# Changing a minibinder against the urease accessory protein UreE

The target is UreE from Sphingobacterium: MHASDPKIDFLPLQWYEVNRTVIRRKTEGGSDVSLSRFPKMPIHDGEVVYATDEVIVKARIQPCTCIVLYTDDMATIGSFCFDVGNRHLPIFCIDDKIVVSYDGRLFQALFGKYGEKVKMETKVLDAEYAIKAFGNYL

The starting minibinder is: SRKMLARLRELQRQMAEAKREDGPKSPRMYKLVAQFGVNLAHYMNNLARVAAGGPDNDDDLEAFQ

Predicted complex (target, then binder):
């Protein structure tokens, strides 16, 4: 074990904050961090956002309540993504399931159409899993 | 919207390939079908906007990630 191993600290971020060009907040360890990112690239969960010989600061994307579609029917998957796409909401694919961030109005609409195939779960919405779409910046 | 339509056609080609190579319920198909659904919605919204006299957002193809 080396006495010079850097300490690990975490910068808490909401999933919808990963494309901000300037982020100013305290780490979990209490340090003040100011990040300016150029070119604009999404911050991924666990990404090193600041590093010195003494400290490594990693992004920690906060878990959130999500709407998850449970089906293996491709027509249903396409229809669901079309519906969410019409609302211009980010869509994620995690463990072969379609996932969107929870909103009460959205959940009621999706549950009304897709029934019990639509469930609520807590997940980390990492930008790595985001589905690319025209005109979306996340 | 020529770029958006071209992208949708490419996704259709990739879905046919994925069905052939990996199977119709493969992880690759899941992602491609999802991409097709959401991008179809955005394409349709762009067509409606252009029909109403608004701008064609064809240049936003790589905006999401």
């Amino acid at each position: 074990m080396h006495a010079s191993d850097p300490k690990i600290d975490f910068l808490p971020l909401q999933w919808y904050e990963v494309n901000r060009t300037v982020i100013r907040r305290k780490t979990e360890g209490g340090s003040d961090v100011s990040l300016s990112r150029f070119p604009k690239m999404p911050i991924h969960d666990g990404e090193v956002v600041y590093a010195t010989d003494e400290v490594i600061v990693k992004a920690r994307i906060q878990p959130c309540t999500c709407i998850v579609l449970y089906t293996d029917d491709m027509a249903t998957i396409g229809s669901f993504c079309f519906d969410v796409g019409n609302r211009h909401l980010p869509i994620f694919c995690i463990d072969d399931k379609i996932v969107v961030s929870y909103d009460g109005r959205l959940f009621q609409a999706l549950f009304g159409k897709y029934g019990e195939k639509v469930k609520m779960e807590t997940k980390v919405l990492d930008a790595e899993y985001a589905i690319k779409a025209f005109g979306n910046y996340l | 919207s020529r770029k958006m339509l071209a992208r949708l056609r490419e996704l259709q080609r990739q879905m046919a390939e994925a069905k052939r190579e990996d199977g119709p319920k493969s992880p690759r198909m899941y992602k491609l079908v999802a991409q097709f659904g959401v991008n179809l919605a955005h394409y349709m919204n762009n067509l409606a906007r252009v029909a109403a006299g608004g701008p064609d957002n064809d240049d936003d193809l790589e905006a999401f990630q």

All structures and outcomes here are computed predictions, and none has been checked by experiment.

## Y30H/F64V

Binder Tyr30, in the second helix, lies against target Met74, Ile77 and Asp96, while Phe64, in the binder's tail, rests on target Pro90, Ala130, Lys132 and Leu138. Changing them to histidine and valine ranks far worse than the starting design, which remains the reference. No reliable binding mode emerges. Shrinking both aromatics probably removes too much packing, though the blame cannot be divided.

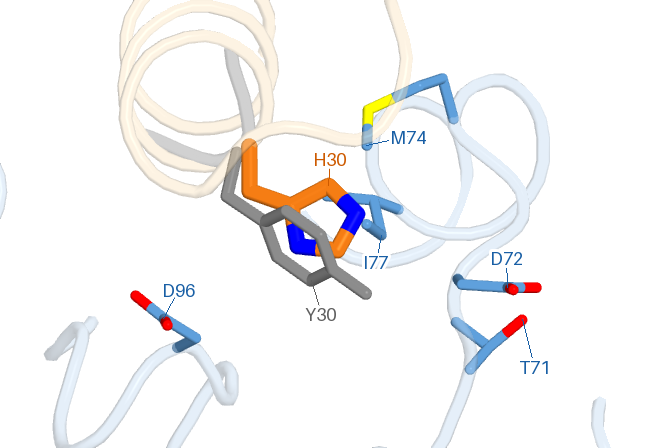
Y30H laid onto the earlier pose near target Met74, Ile77 and Asp96, with the old side chain gray, the new one orange and target residues blue. The close-ups each come from a single predicted structure, whose polar contacts are dashed; only those that persist from model to model count as bonds in the text.

## G37F/A41L

This variant enlarges two small residues in the binder's second helix: Gly37, which grazes target Gly78, Cys81 and Phe82, and Ala41, which sits against target Phe82, Gly85 and Asn86. The pair is predicted to be strongly deleterious, and the binder's placement becomes uncertain. The two proteins' helices approach closely here, so bulky side chains may push them apart.

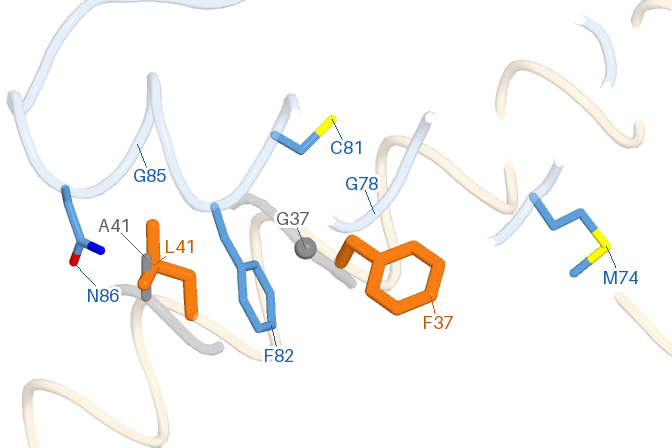
G37F and A41L opposite target Gly78, Cys81, Phe82, Gly85 and Asn86.

## N39M/A63S

Binder Asn39 hydrogen-bonds to the backbone of target Lys132 and Phe134 and contacts Ala133 and Phe134. Binder Ala63 touches target Tyr137. Substituting methionine and serine is expected to reduce affinity sharply, and no dependable complex is available to inspect. A plausible cause is that methionine cannot reproduce the amide's hydrogen bonds, although the serine may contribute.

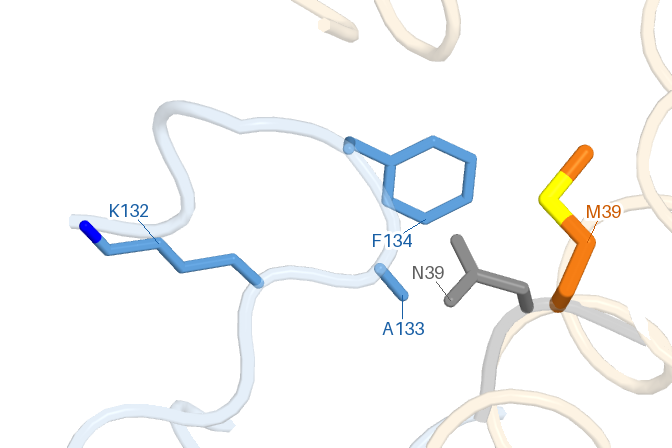
N39M beside target Lys132, Ala133 and Phe134.

## H42A

Binder His42 lies against target Gly85 and Phe134 and hydrogen-bonds to the backbone of each. Trimmed to alanine, it gives a variant that ranks worse.

Ala42 retains only the contact with Phe134. Hydrogen bonds from binder Asn39 to target Lys132 and from binder Asn45 to target His88 also disappear, suggesting that in this sequence the histidine helps position its polar neighbours.

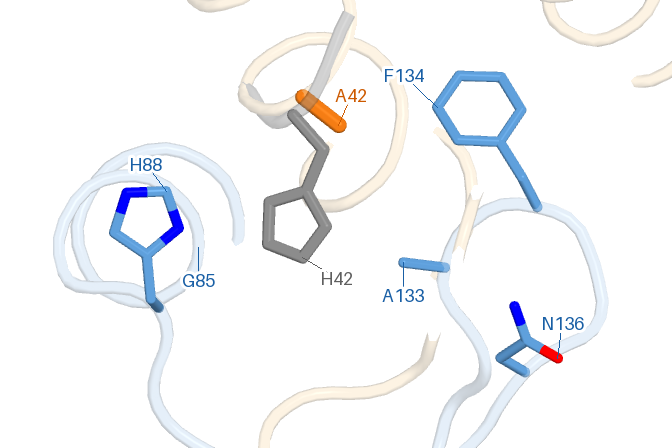
H42A among target Gly85, His88 and Phe134.

## K25F/F64A

Phenylalanine replaces binder Lys25, a loop residue that forms a salt bridge with target Asp72, and alanine replaces binder Phe64, which covers the target patch around Pro90 and Leu138. The variant ranks far worse and has no convincing docked arrangement. Losing the charge pair, the tail's aromatic ring or both could account for that.

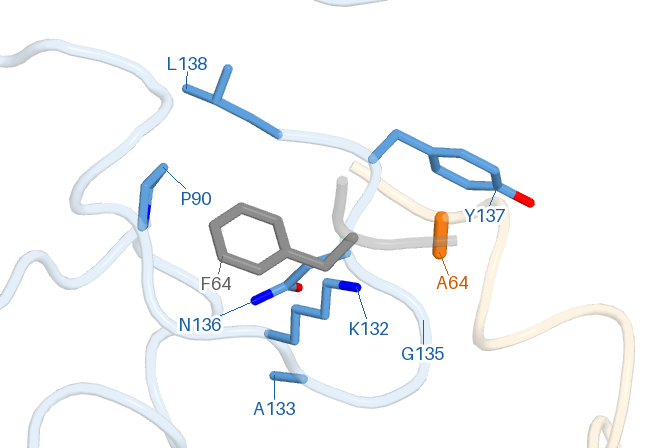
F64A laid onto the earlier pose, near target Pro90, Lys132 and Leu138.

## A34G/F64R

Binder Ala34, in light contact with target Ile77, Cys81, Ile98 and Ile131, becomes glycine, while binder Phe64 on the Pro90 patch becomes arginine. A large reduction in affinity is expected.

Gly34 no longer reaches Ile98, and Arg64 merely brushes target Gly135. Binder Pro27 loses target Asp96, and binder Asn45 loses its bond to target His88. Glycine may loosen the helix, and arginine probably suits the largely nonpolar patch poorly.

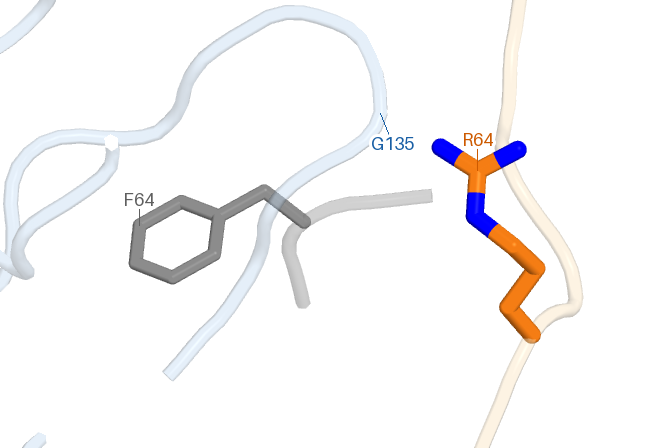
F64R near target Gly135, with the old binder laid onto the new pose.

## Q35E

Binder Gln35 rests on target Ile131, and glutamate offers nearly the same shape with a negative charge. The change is predicted to be beneficial, and this variant becomes the reference.

Glu35 still rests on Ile131, so the contacts do not explain the gain. Attraction to nearby target Lys132 is possible, but no salt bridge appears.

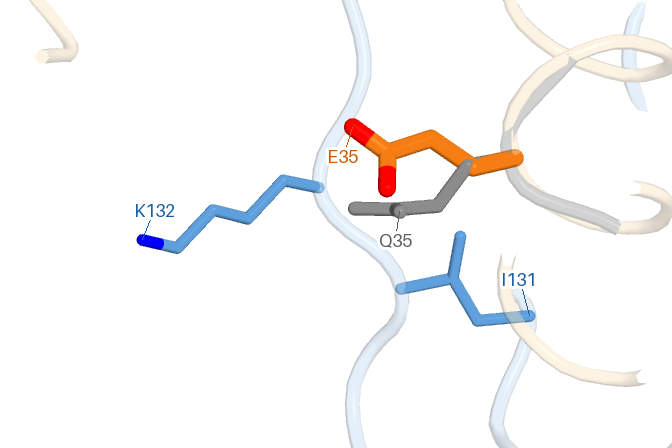
Q35E next to target Ile131 and Lys132.

## K25Q/H42A

Here glutamine replaces binder Lys25, the partner of target Asp72, and alanine replaces binder His42, which bonds to the backbone of target Gly85 and Phe134. Against the new reference, the pair ranks far worse.

Gln25 only skims target Asp72 and Met74, Ala42 keeps just Phe134, and binder Asn45 loses target His88. Binder Met29, Ala34 and Ala63 gain packing, but apparently too little to offset the missing polar interactions.

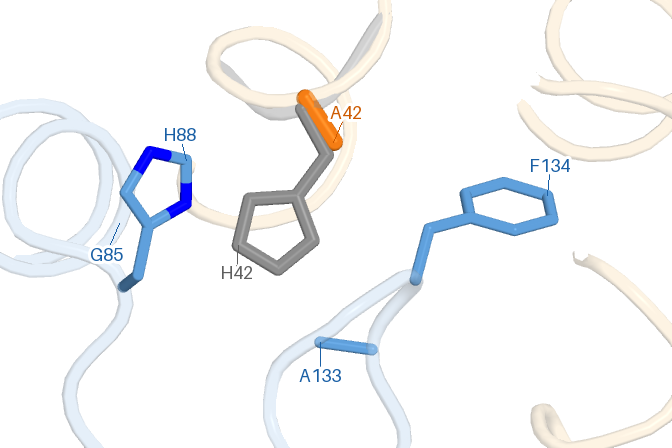
H42A with target Gly85, His88, Ala133 and Phe134.

## N39F/Y43E

Binder Asn39, bonded to the target backbone at Lys132 and Phe134, becomes phenylalanine, and binder Tyr43, at the fringe of Phe134, becomes glutamate. Together they are expected to reduce affinity greatly.

Neither new residue holds a steady target contact, and the binder shifts. Its Met4 leaves target Phe134, and its His42 loses both packing on target Gly85 and the bond to Phe134. The asparagine may help fix the binder's position, though this pair does not isolate it.

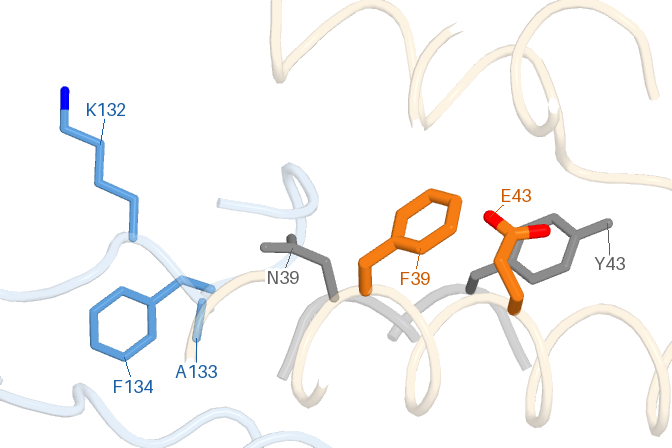
N39F and Y43E near target Lys132, Ala133 and Phe134.

## N39M/A41T

Methionine takes the place of the backbone-binding Asn39, and threonine that of binder Ala41, which faces target Phe82, Gly85 and Asn86. The prediction is strongly deleterious, with no trustworthy placement of the binder. Beyond the missing amide, a branched threonine may fit badly in this tight space, and it favors helices less than alanine does.

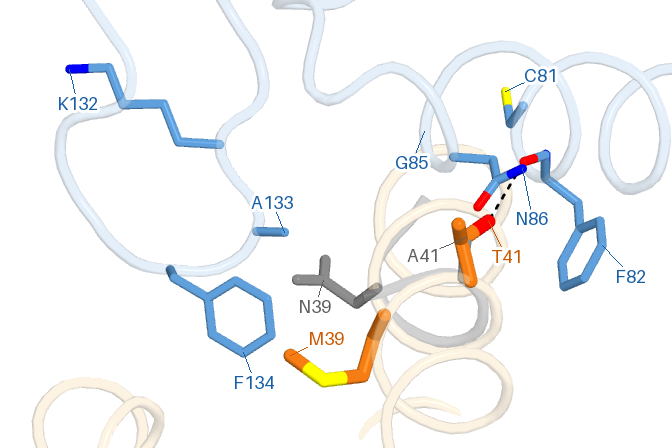
N39M and A41T with target Phe82, Gly85, Asn86, Lys132 and Phe134.

## R9Y/Y30R

Arg9, in the binder's first helix, has no lasting target contact, whereas binder Tyr30 lies on target Met74, Ile77 and Asp96. Exchanging their residue types is expected to enhance affinity, and both changes join Q35E in the reference.

Arg30 keeps that packing, adds hydrogen bonds to the backbone of target Thr71 and Asp96, and takes over the Asp72 salt bridge from binder Lys25. Its long stem and charged tip seem suited to a greasy patch with acidic edges. Tyr9 makes no steady contact, but an indirect contribution remains possible.

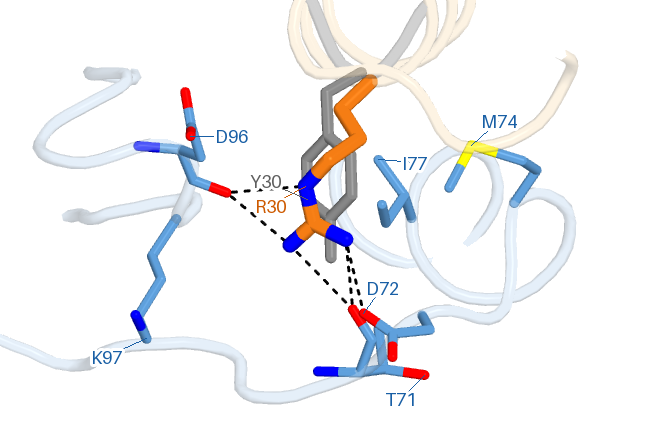
Y30R among target Thr71, Asp72, Met74, Ile77 and Asp96.

## R30I/H42A

Isoleucine replaces binder Arg30, with its polar links to target Thr71, Asp72 and Asp96, and alanine replaces binder His42, with its bonds to target Gly85 and Phe134. The variant ranks better and is carried forward as the reference.

Ile30 lies against target Met74, Ile77 and Asp96, and Ala42 against Phe134. Binder Lys25 regains the Asp72 salt bridge, and binder Met29 now meets Met74. Compact hydrophobic packing and the restored charge pair may outweigh the lost hydrogen bonds. Since H42A alone ranks worse in the starting sequence, it may simply be tolerated here.

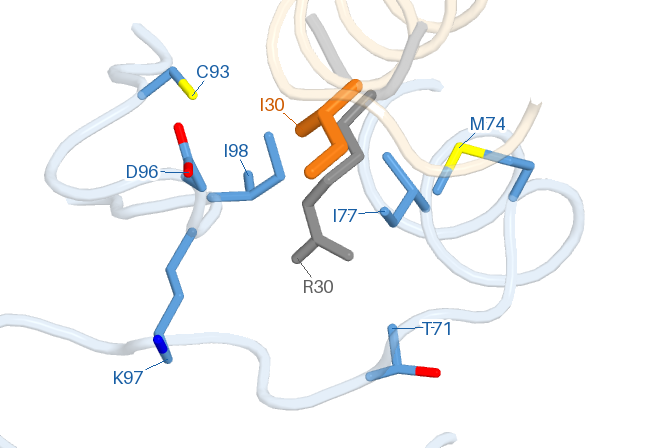
R30I beside target Met74, Ile77 and Asp96.

## N39L/L40A

Binder Asn39, still bonded to target Lys132 and Phe134, becomes the similarly sized leucine, and binder Leu40, on target Phe82, becomes alanine. This combination is predicted to be deleterious.

Ala40 still contacts Phe82, but Leu39 hardly reaches Phe134, and binder Arg7 loses that residue as binder Asp60 gains it. Matching asparagine's size seems insufficient without its hydrogen bonds, although the smaller Ala40 could also carry a cost.

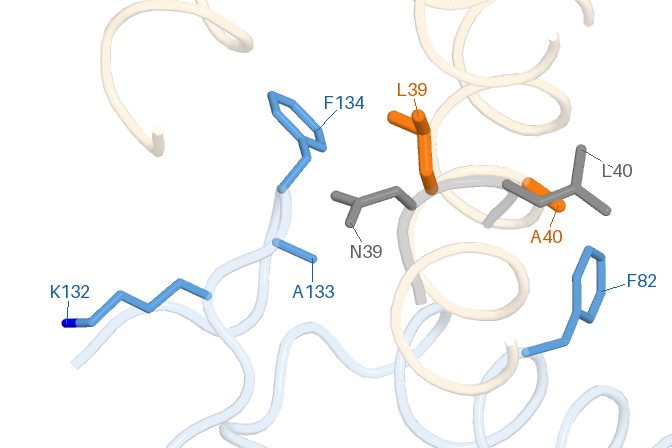
N39L and L40A with target Phe82, Lys132, Ala133 and Phe134.

## A34L/L40K

In the reference, binder Ala34 touches target Ile131 and binder Leu40 touches target Phe82. With leucine and lysine in their respective places, the design ranks far worse.

Leu34 reaches target Cys81, Ile91, Ile98 and Ile131, and Lys40 stays on Phe82, but binder Arg7, Met29 and Glu35 all lose packing. The leucine may prop the helix away from the target, or the lysine's charge may be costly beside a nonpolar surface.

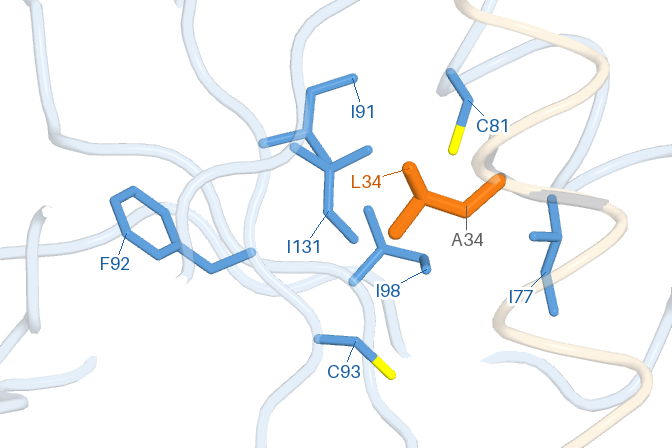
A34L facing target Cys81, Ile91, Ile98 and Ile131.

## I30M/E35Y

Methionine replaces binder Ile30 on target Met74, Ile77 and Asp96, and tyrosine replaces binder Glu35 on target Ile131. The changes are expected to reduce affinity by a wide margin.

Both reach farther, Met30 to target Cys93 and Ile98 and Tyr35 to target Lys132. However, binder Asn39 loses its bond to Lys132 and binder Ala34 loses Ile131. The added reach may disturb neighbouring interactions, and removing the negative charge may also matter.

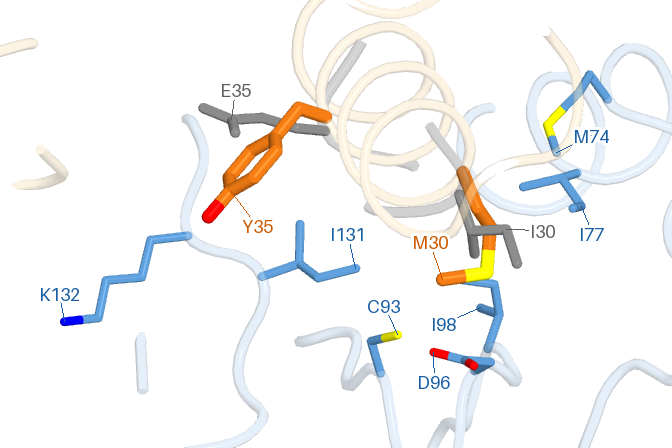
I30M and E35Y with target Met74, Cys93, Ile98, Ile131 and Lys132.

## M29Y

Binder Met29, early in the second helix, leans on target Met74. Tyrosine here is predicted to be highly deleterious.

Tyr29 keeps that contact, while binder Val38 and Phe64 gain packing on target Cys81 and Gly135, respectively. The contacts leave the result unexplained, though a flexible methionine may fit more easily than a rigid ring.

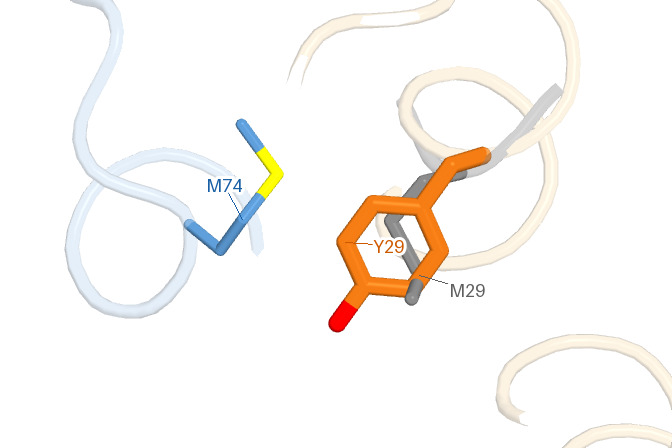
M29Y against target Met74.

## M4R/E35D

Met4, in the binder's first helix, contacts target Phe134 and becomes arginine, while binder Glu35, on target Ile131, shortens to aspartate. The result ranks far worse than the reference.

Both new residues make only glancing contacts. Binder Ala34 slips off Ile131, and binder Asn39 loses its bond to target Lys132 and its packing on Phe134. Aspartate preserves the charge, so the likely problems are its shorter reach, its weaker helix preference or the loss of the nonpolar Met4.

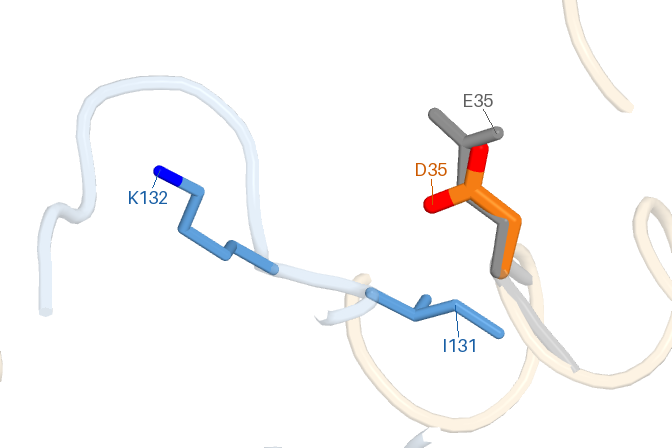
E35D near target Ile131 and Lys132.

## A34L/A41S

Binder Ala34, beside target Ile131, grows to leucine, and binder Ala41, against target Phe82, Gly85 and Asn86, becomes serine. The pair is expected to reduce affinity severely, and the modelled complex is too uncertain to interpret. Crowding by leucine and burial of the serine hydroxyl are both plausible causes.

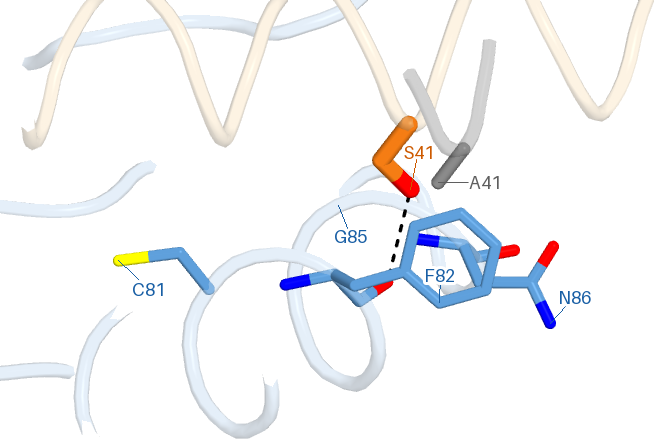
A41S opposite target Cys81, Phe82, Gly85 and Asn86.

## The final design: R9Y/Y30I/Q35E/H42A

The best design is the reference established by R30I/H42A. It ranks far better than the start, and its interface is predicted with confidence.

Its sequence is: SRKMLARLYELQRQMAEAKREDGPKSPRMIKLVAEFGVNLAAYMNNLARVAAGGPDNDDDLEAFQ

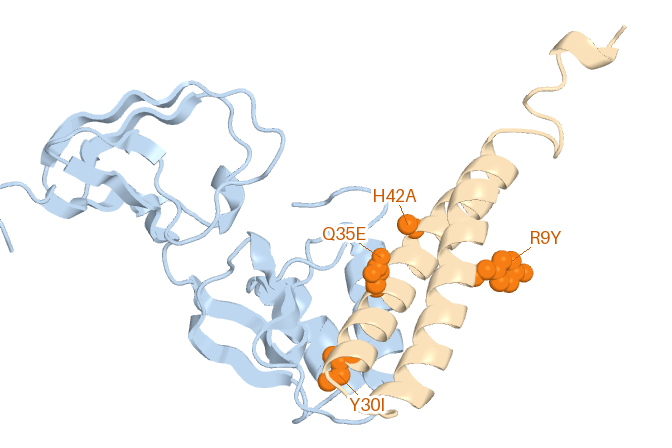
The final complex, with the target pale blue, the binder pale orange and side chains that differ from the start as orange spheres.

## What UreE wants from a binder

The predictions favor a helix that lays nonpolar side chains along the target. Binder Met29, Ile30 and Val33 cover the target's Met74 and Ile77 patch, binder Val38 meets target Ile91 and Ala133, and binder Leu40 and Met44 contact target Phe82. Binder Met4, Arg7 and Ala42 gather around target Phe134. Where the helix comes close, small residues appear preferable: the binder's Ala34, Gly37 and Ala41, although these are only ever changed in pairs.

Among polar residues, the predictions favor binder Asn39 for bonding to the backbone of target Lys132 and Phe134, and a positive partner for target Asp72, supplied by binder Lys25 or Arg30. Glutamate at binder position 35 is the only gain traced to a single change. Histidine is preferred to alanine at position 42 in the starting sequence, but the best design does without it.

The predictions argue against tyrosine at binder position 29 and, on the evidence of paired changes, against hydrophobic replacements for Asn39, extra bulk at positions 34, 37 and 41, positive charge at 4 or 40, and removal of the Phe64 ring. A side chain that touches more of the target can still belong to a design that ranks worse, so check what its neighbours lose as well.